User: Which surface of the DUF2769 domain-containing protein from Methanomicrobiales does this 65-residue minibinder cover?

Target: MDKFTEMREKMDKMPAEEKEQAMIKNRSMCICGECPTYSSCMKEKDELLYCLNGKSVCPAVMKGCICPTCPVTGMMGLGKAYYCARGSEQELRGK

Starting binder: MTRKEVIEELRREFPQFDPELIRIFVKHYFKLKGLSPAGDTEVSEEFFRELLELFREGGVLPPNQ

Folding the sequences together gives this model.
Amino acid sequence: MDKFTEMREKMDKMPAEEKEQAMIKNRSMCICGECPTYSSCMKEKDELLYCLNGKSVCPAVMKGCICPTCPVTGMMGLGKAYYCARGSEQELRGK
Amino acid sequence: MTRKEVIEELRREFPQFDPELIRIFVKHYFKLKGLSPAGDTEVSEEFFRELLELFREGGVLPPNQ
């Protein structure tokens, strides 16, 4: 069982309060807001953590991805890219 | 190589990427590795080679050209 699956299962079993704190931590480490792809549309909607939440409702262009340098990638065992344009890690694994 | 030189070389190797994207990528890569963000911060040839591999193989490039 890989790290992403282990972490997802662990979070699914967490009490709601612990899960909320984990997501707050993930948002604090997320670097999407610094990416040149991050548009005013995305900022106005307060979108972050596309890797976990799924693709943006805003247009996103696949012209380079900084996700490999994001702390969330290592912490959650993520192995895909371009989540803001393509979907979450789980969606990309299932599709 | 300095951080500034790393950015310049990556911009030369990958002209298809937004120069600002390369700067931001290097900023966070250095931070992830525990290195100073100063432009004169020095790194080894091996560090640069690992960074190049990440650009070529690590999902930085878009799927499908």

Model: Mostly loops, including the target's Met62 to Thr69 stretch, Pro36 and Tyr82, along with helical Ile31 and Glu34. The binder meets them chiefly with its second helix and C-terminal loop. All structures here are modeled, so every effect on binding is a prediction rather than a measurement.

User: True or false: arginine in place of the binder's Lys4 strengthens binding.

Model: False; predicted binding is essentially unchanged. Neither side chain makes steady contact with the target from this position in helix 1, and both are positive. The starting sequence remains the working design.

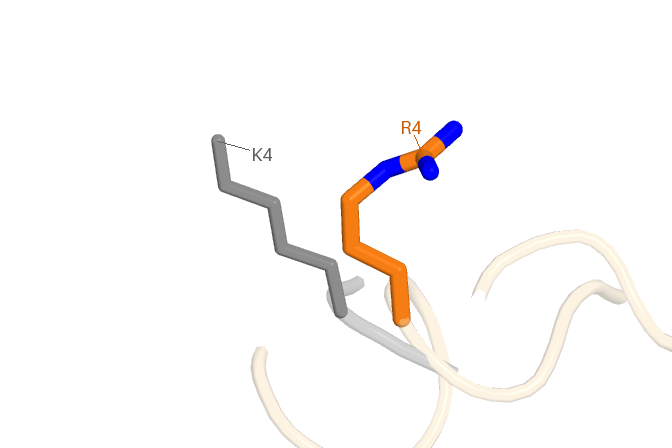
Arginine (orange) in place of Lys4 (gray); target residues, blue in the close-ups, are too distant to appear here. Dashes in these pictures mark polar contacts in a single prediction; some don't hold up in repeat predictions, and the text doesn't count them.

User: What consequence do asparagine in place of Tyr29 and methionine in place of Val60 have?

Model: Predicted binding becomes much weaker. Tyr29 in helix 2 rests against the target's Thr69, while Val60 in the C-terminal loop hydrogen-bonds through its backbone to the target's Cys65 and Tyr82. The new design cannot be placed reliably on the target, and neither mutation can be singled out.

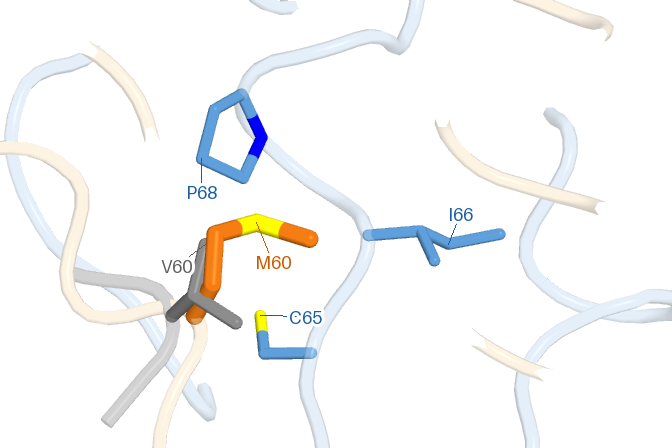
Methionine in place of Val60, with the target's Cys65, Ile66 and Pro68.

User: Choose one label for glutamate in place of Leu54: beneficial, detrimental or neutral.

Model: Neutral, as modeled. Either side chain lies against the target's Pro68 from helix 3. The binder's Ile24 gains contact with the target's Pro36, while its Phe25 loses the target's Ile66 and Pro68, perhaps an even trade. Leu54 stays.

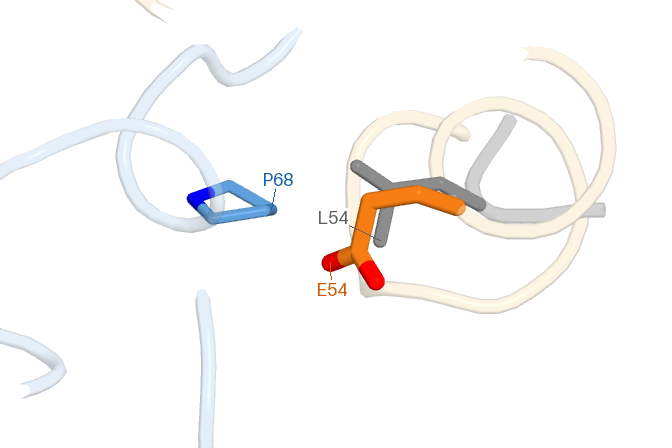
Glutamate in place of Leu54, with the target's Pro68.

User: Is asparagine in place of Phe25 bad news for binding?

Model: No, good news: predicted binding rises. Phenylalanine in helix 2 lies against the target's Ile66, Pro68 and Thr69. Asparagine still touches Ile66 and Thr69, and adds hydrogen bonds to Thr69 and the target's Cys65 backbone. A small amide seems to suit this loop by pairing with polar groups that a phenyl ring cannot satisfy. Asn25 joins the working design.

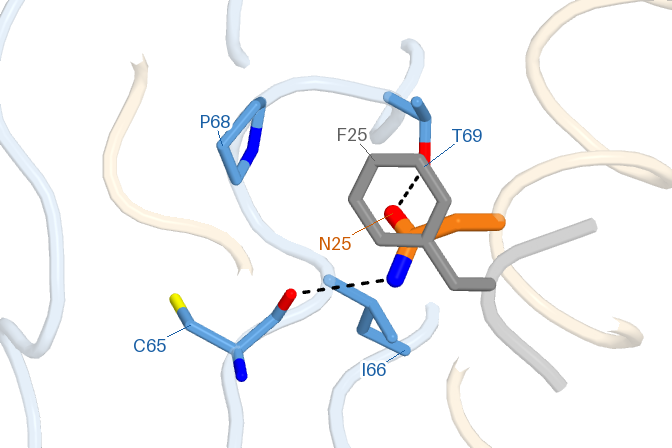
Asparagine in place of Phe25, with the target's Cys65, Ile66, Pro68 and Thr69.

User: Where does arginine in place of Glu53 stand relative to the working design?

Model: Ahead in predicted binding, so Arg53 is carried forward. The mutation reverses a charge on helix 3, but neither residue touches the target consistently, so the contacts do not explain the gain.

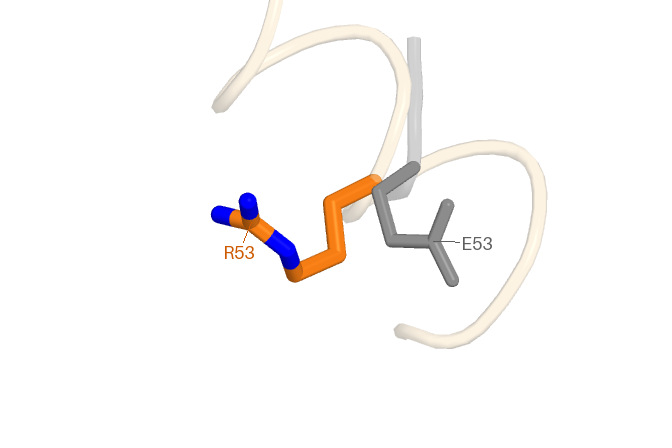
Arginine in place of Glu53, with no target residue near enough to show.

User: True or false: tryptophan in place of Ile24, with leucine in place of Val60, strengthens binding.

Model: False; predicted binding gets far weaker. Ile24 in helix 2 sits against the target's Pro36 and Ile66, and Val60 now touches the target's Pro68 besides making its backbone bonds. No dependable complex emerges with the mutations. Either larger side chain might crowd the interface, and both are dropped.

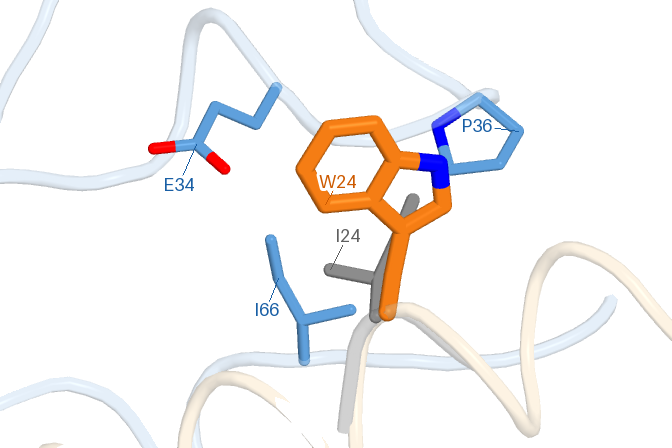
Tryptophan in place of Ile24, overlaid on the earlier design's pose, with the target's Glu34, Pro36 and Ile66.

User: What does asparagine in place of Gly59 do to binding?

Model: It becomes much weaker in the model. This loop glycine only grazes the target's Cys65, Pro68, Ala81 and Tyr82. Asparagine settles against Ala81, but the binder's Phe17 and Ile24 lose the target's Gly64 and Pro36, respectively. Glycine may allow a backbone shape or close approach that seats the whole binder.

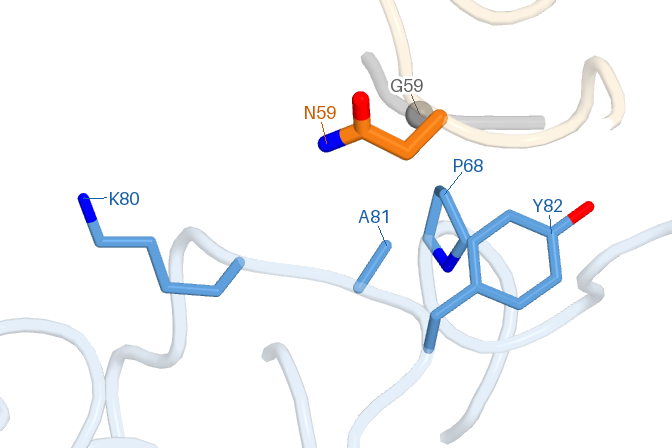
Asparagine in place of Gly59, with the target's Pro68, Ala81 and Tyr82.

User: Beneficial, detrimental or neutral: arginine in place of Lys4, with glutamate in place of Gly58?

Model: Beneficial, by prediction, and both enter the working design. Gly58 in the loop only brushes the target's Pro68 and Ala81, whereas glutamate has a side chain to lay against Pro68. Arg4 still makes no steady contact and is neutral in the starting design, so Glu58 is the likelier contributor, though it is not tried alone.

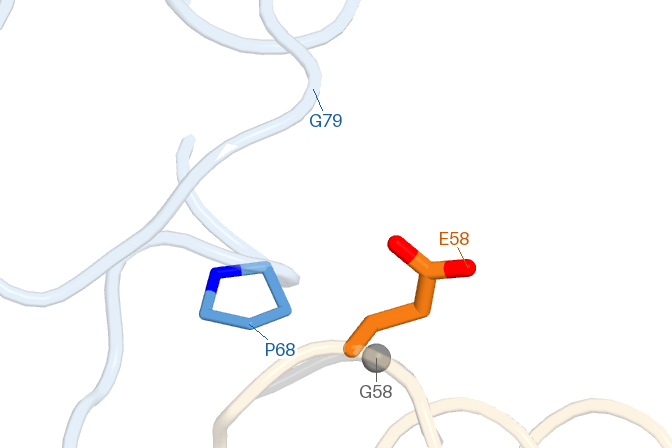
Glutamate in place of Gly58, with the target's Pro68 and Gly79.

User: Does arginine in place of Pro62 spell trouble?

Model: Yes, predicted binding suffers badly. Proline rests on the target's Lys63, while arginine merely skims its Met62, Gly64 and Tyr82. The binder's Gly59 and Leu61 also lose their backbone hydrogen bonds to Tyr82, suggesting that proline's rigidity holds this loop in position.

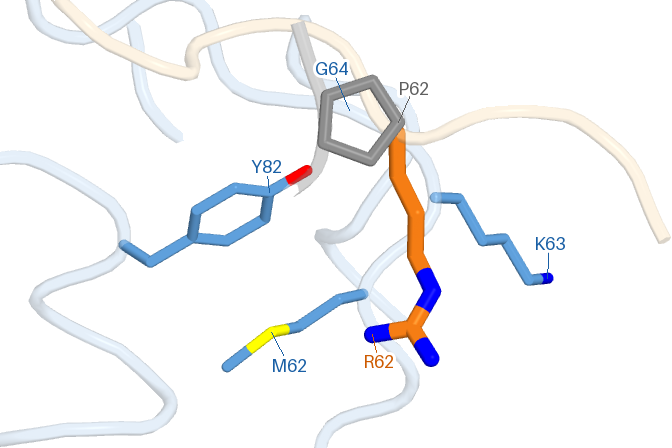
Arginine in place of Pro62, with the target's Met62, Lys63, Gly64 and Tyr82.

User: Where does a design with tyrosine in place of Asn25 and asparagine in place of Leu61 stand?

Model: Far behind the working design in predicted binding. Tyrosine touches the target's Cys65, Ile66, Pro68 and Thr69 but lacks Asn25's hydrogen bonds. In the loop, Asn61 loses the backbone bond that leucine makes to the target's Tyr82. Either loss could matter, and new contacts from the binder's Pro62 and Pro63 apparently do not compensate.

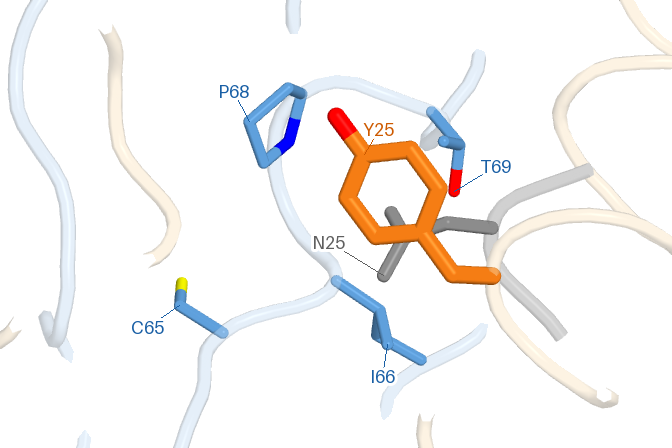
Tyrosine in place of Asn25, with the target's Cys65, Ile66, Pro68 and Thr69.

User: True or false: glutamine in place of Tyr29 strengthens binding.

Model: False; binding is expected to fall sharply. The aromatic ring that leans on the target's Thr69 is gone, and the binder has no reliable placement. This working design seems to depend on that support from helix 2.

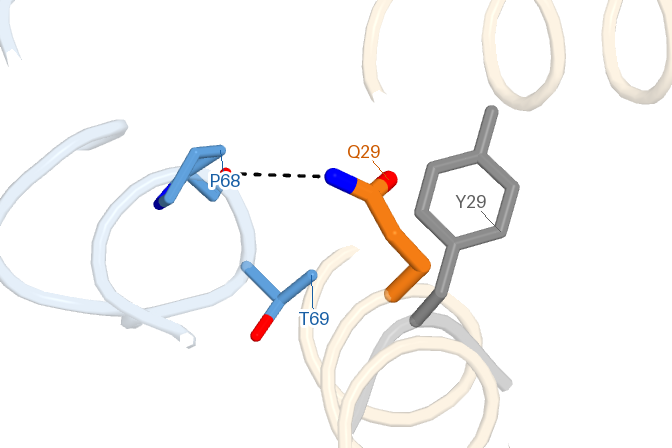
Glutamine in place of Tyr29, with the target's Pro68 and Thr69.

User: What follows from tyrosine in place of Asn25 on its own?

Model: Much weaker predicted binding. Tyrosine touches the target's Cys65 and Ile66, but the hydrogen bonds to Cys65 and Thr69 vanish, and the binder's Phe17, Ile24 and His28 lose contacts too. With phenylalanine also trailing asparagine, this site appears to prefer a compact polar group to a ring.

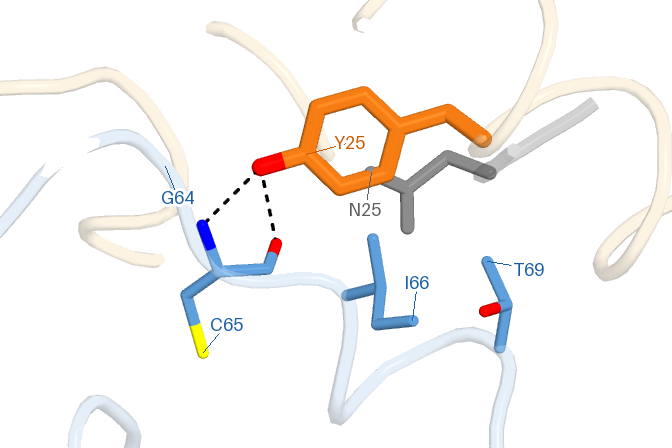
Tyrosine in place of Asn25, with the target's Gly64, Cys65, Ile66 and Thr69.

User: Which label fits phenylalanine in place of Val60: beneficial, detrimental or neutral?

Model: Strongly detrimental, as predicted. Phenylalanine keeps the backbone bond to the target's Cys65 and the contact with its Pro68. However, the binder's Gly59 loses its bond to the target's Tyr82, and Phe17 leaves the target's Gly64. Extra bulk may shift the binder, which would also fit the designs carrying methionine or leucine here.

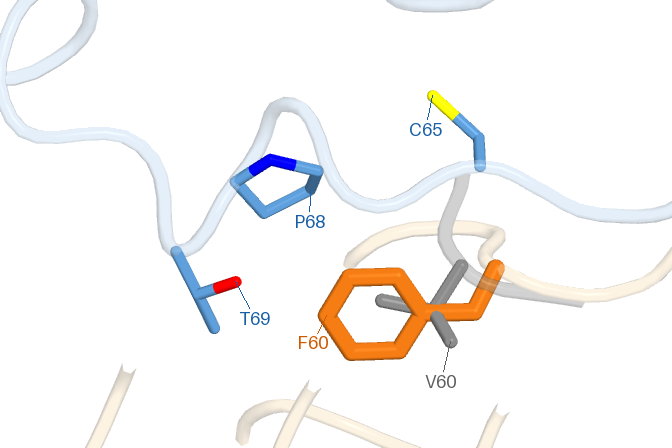
Phenylalanine in place of Val60, with the target's Cys65, Pro68 and Thr69.

User: Is glutamine in place of Tyr29, with aspartate in place of Glu50, bad news?

Model: Yes, predicted binding drops steeply, and no trustworthy complex forms. Glu50 in helix 3 has no steady target contact, and shortening it does not offset losing the ring against the target's Thr69. Glutamine alone gives a similar result.

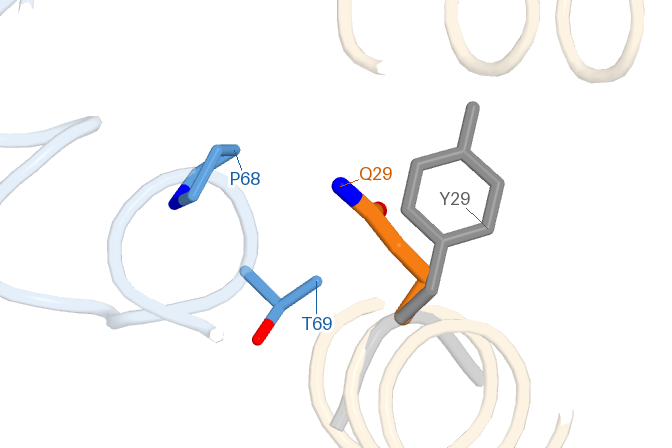
Glutamine in place of Tyr29, with the target's Pro68 and Thr69.

User: How does leucine in place of Glu20 compare with the working design?

Model: It falls far behind in predicted binding. Glu20 in helix 2 just reaches the target's Pro36, and leucine makes no lasting contact. Elsewhere, the binder's Phe17, Ile24 and Gly59 lose their links to the target's Gly64, Pro36 and Tyr82. So slight a local contact does not explain these wider losses.

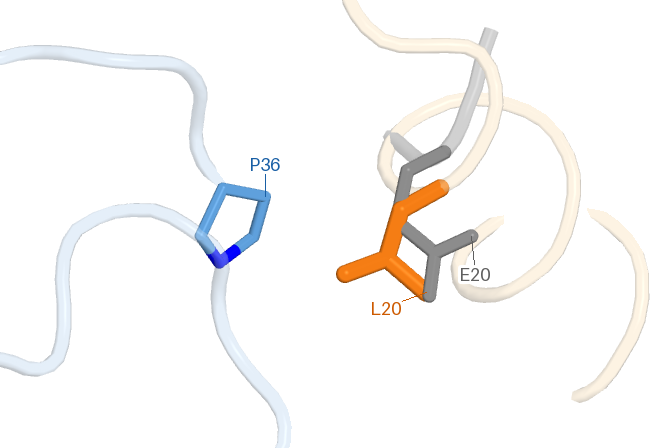
Leucine in place of Glu20, with the target's Pro36.

User: True or false: phenylalanine in place of Leu21, with glutamine in place of Tyr29, strengthens binding.

Model: True, predicted binding improves, and both are kept. Leu21 in helix 2 touches the target's Pro36 and Gly64; phenylalanine also reaches its Cys35, Lys63, Cys65 and Ile66. Gln29 hardly meets the target's Thr69. Since glutamine alone does poorly in the same working design, Phe21 accounts for the rescue, probably by filling the space between these loops.

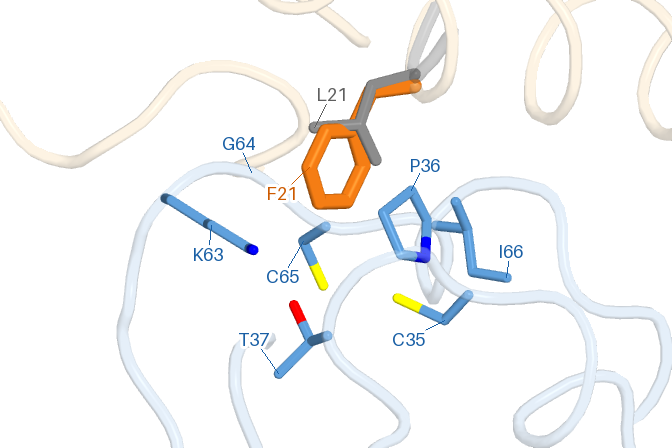
Phenylalanine in place of Leu21, with the target's Cys35, Pro36 and Lys63 through Ile66.

User: What is the effect of asparagine in place of Leu61 with arginine in place of Pro62?

Model: Predicted binding becomes far weaker, so neither is kept. Leu61 bonds through its backbone to the target's Tyr82, and Pro62 touches the target's Lys63. With both replaced, the binder's position is uncertain. Arginine alone is already damaging, so asparagine's share is unclear.

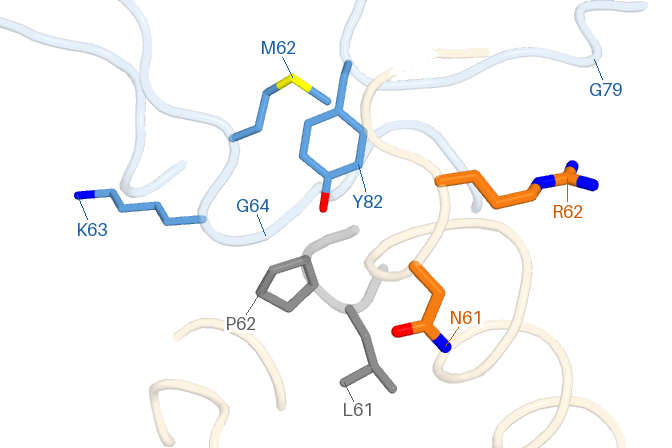
Asparagine and arginine in place of Leu61 and Pro62, overlaid on the earlier design's pose, with the target's Met62, Lys63 and Tyr82.

User: Which design comes out best overall?

Model: The one carrying Arg4, Phe21, Asn25, Gln29, Arg53 and Glu58. Its interface is confidently modeled, and its predicted binding is far better than the start's.

Final binder: MTRREVIEELRREFPQFDPEFIRINVKHQFKLKGLSPAGDTEVSEEFFRELLRLFREEGVLPPNQ

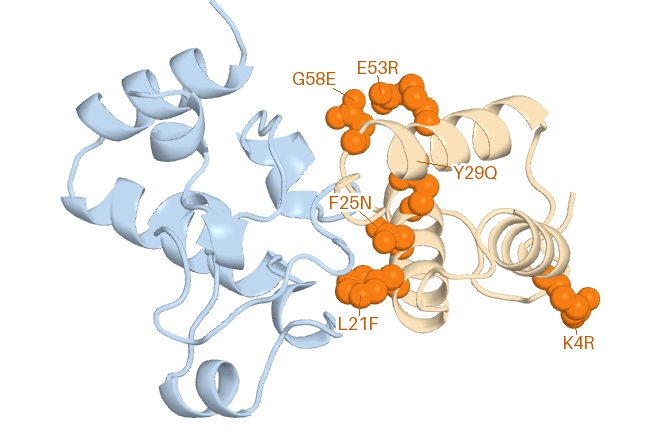
The final complex, with the target pale blue, the binder pale orange and side chains that differ from the start as orange spheres.

User: What does this target want from a binder?

Model: On helix 2, the predictions favor an aromatic Phe21 between the target's loops and a small, hydrogen-bonding Asn25 facing the target's Cys65 and Thr69. Nonpolar Ile24 and Leu32 add packing. Lys27 forms a salt bridge and His28 a hydrogen bond with the target's Glu34, though neither is varied.

In the binder's C-terminal loop, they favor glycine at 59, compact valine at 60 and proline at 62, with backbone bonds to the target's Cys65 and Tyr82, and probably glutamate at 58. Glu20 and Arg53 are also preferred, for unclear reasons. They disfavor rings at 25, bulk at 60, and trading Tyr29 for glutamine without Phe21 in place.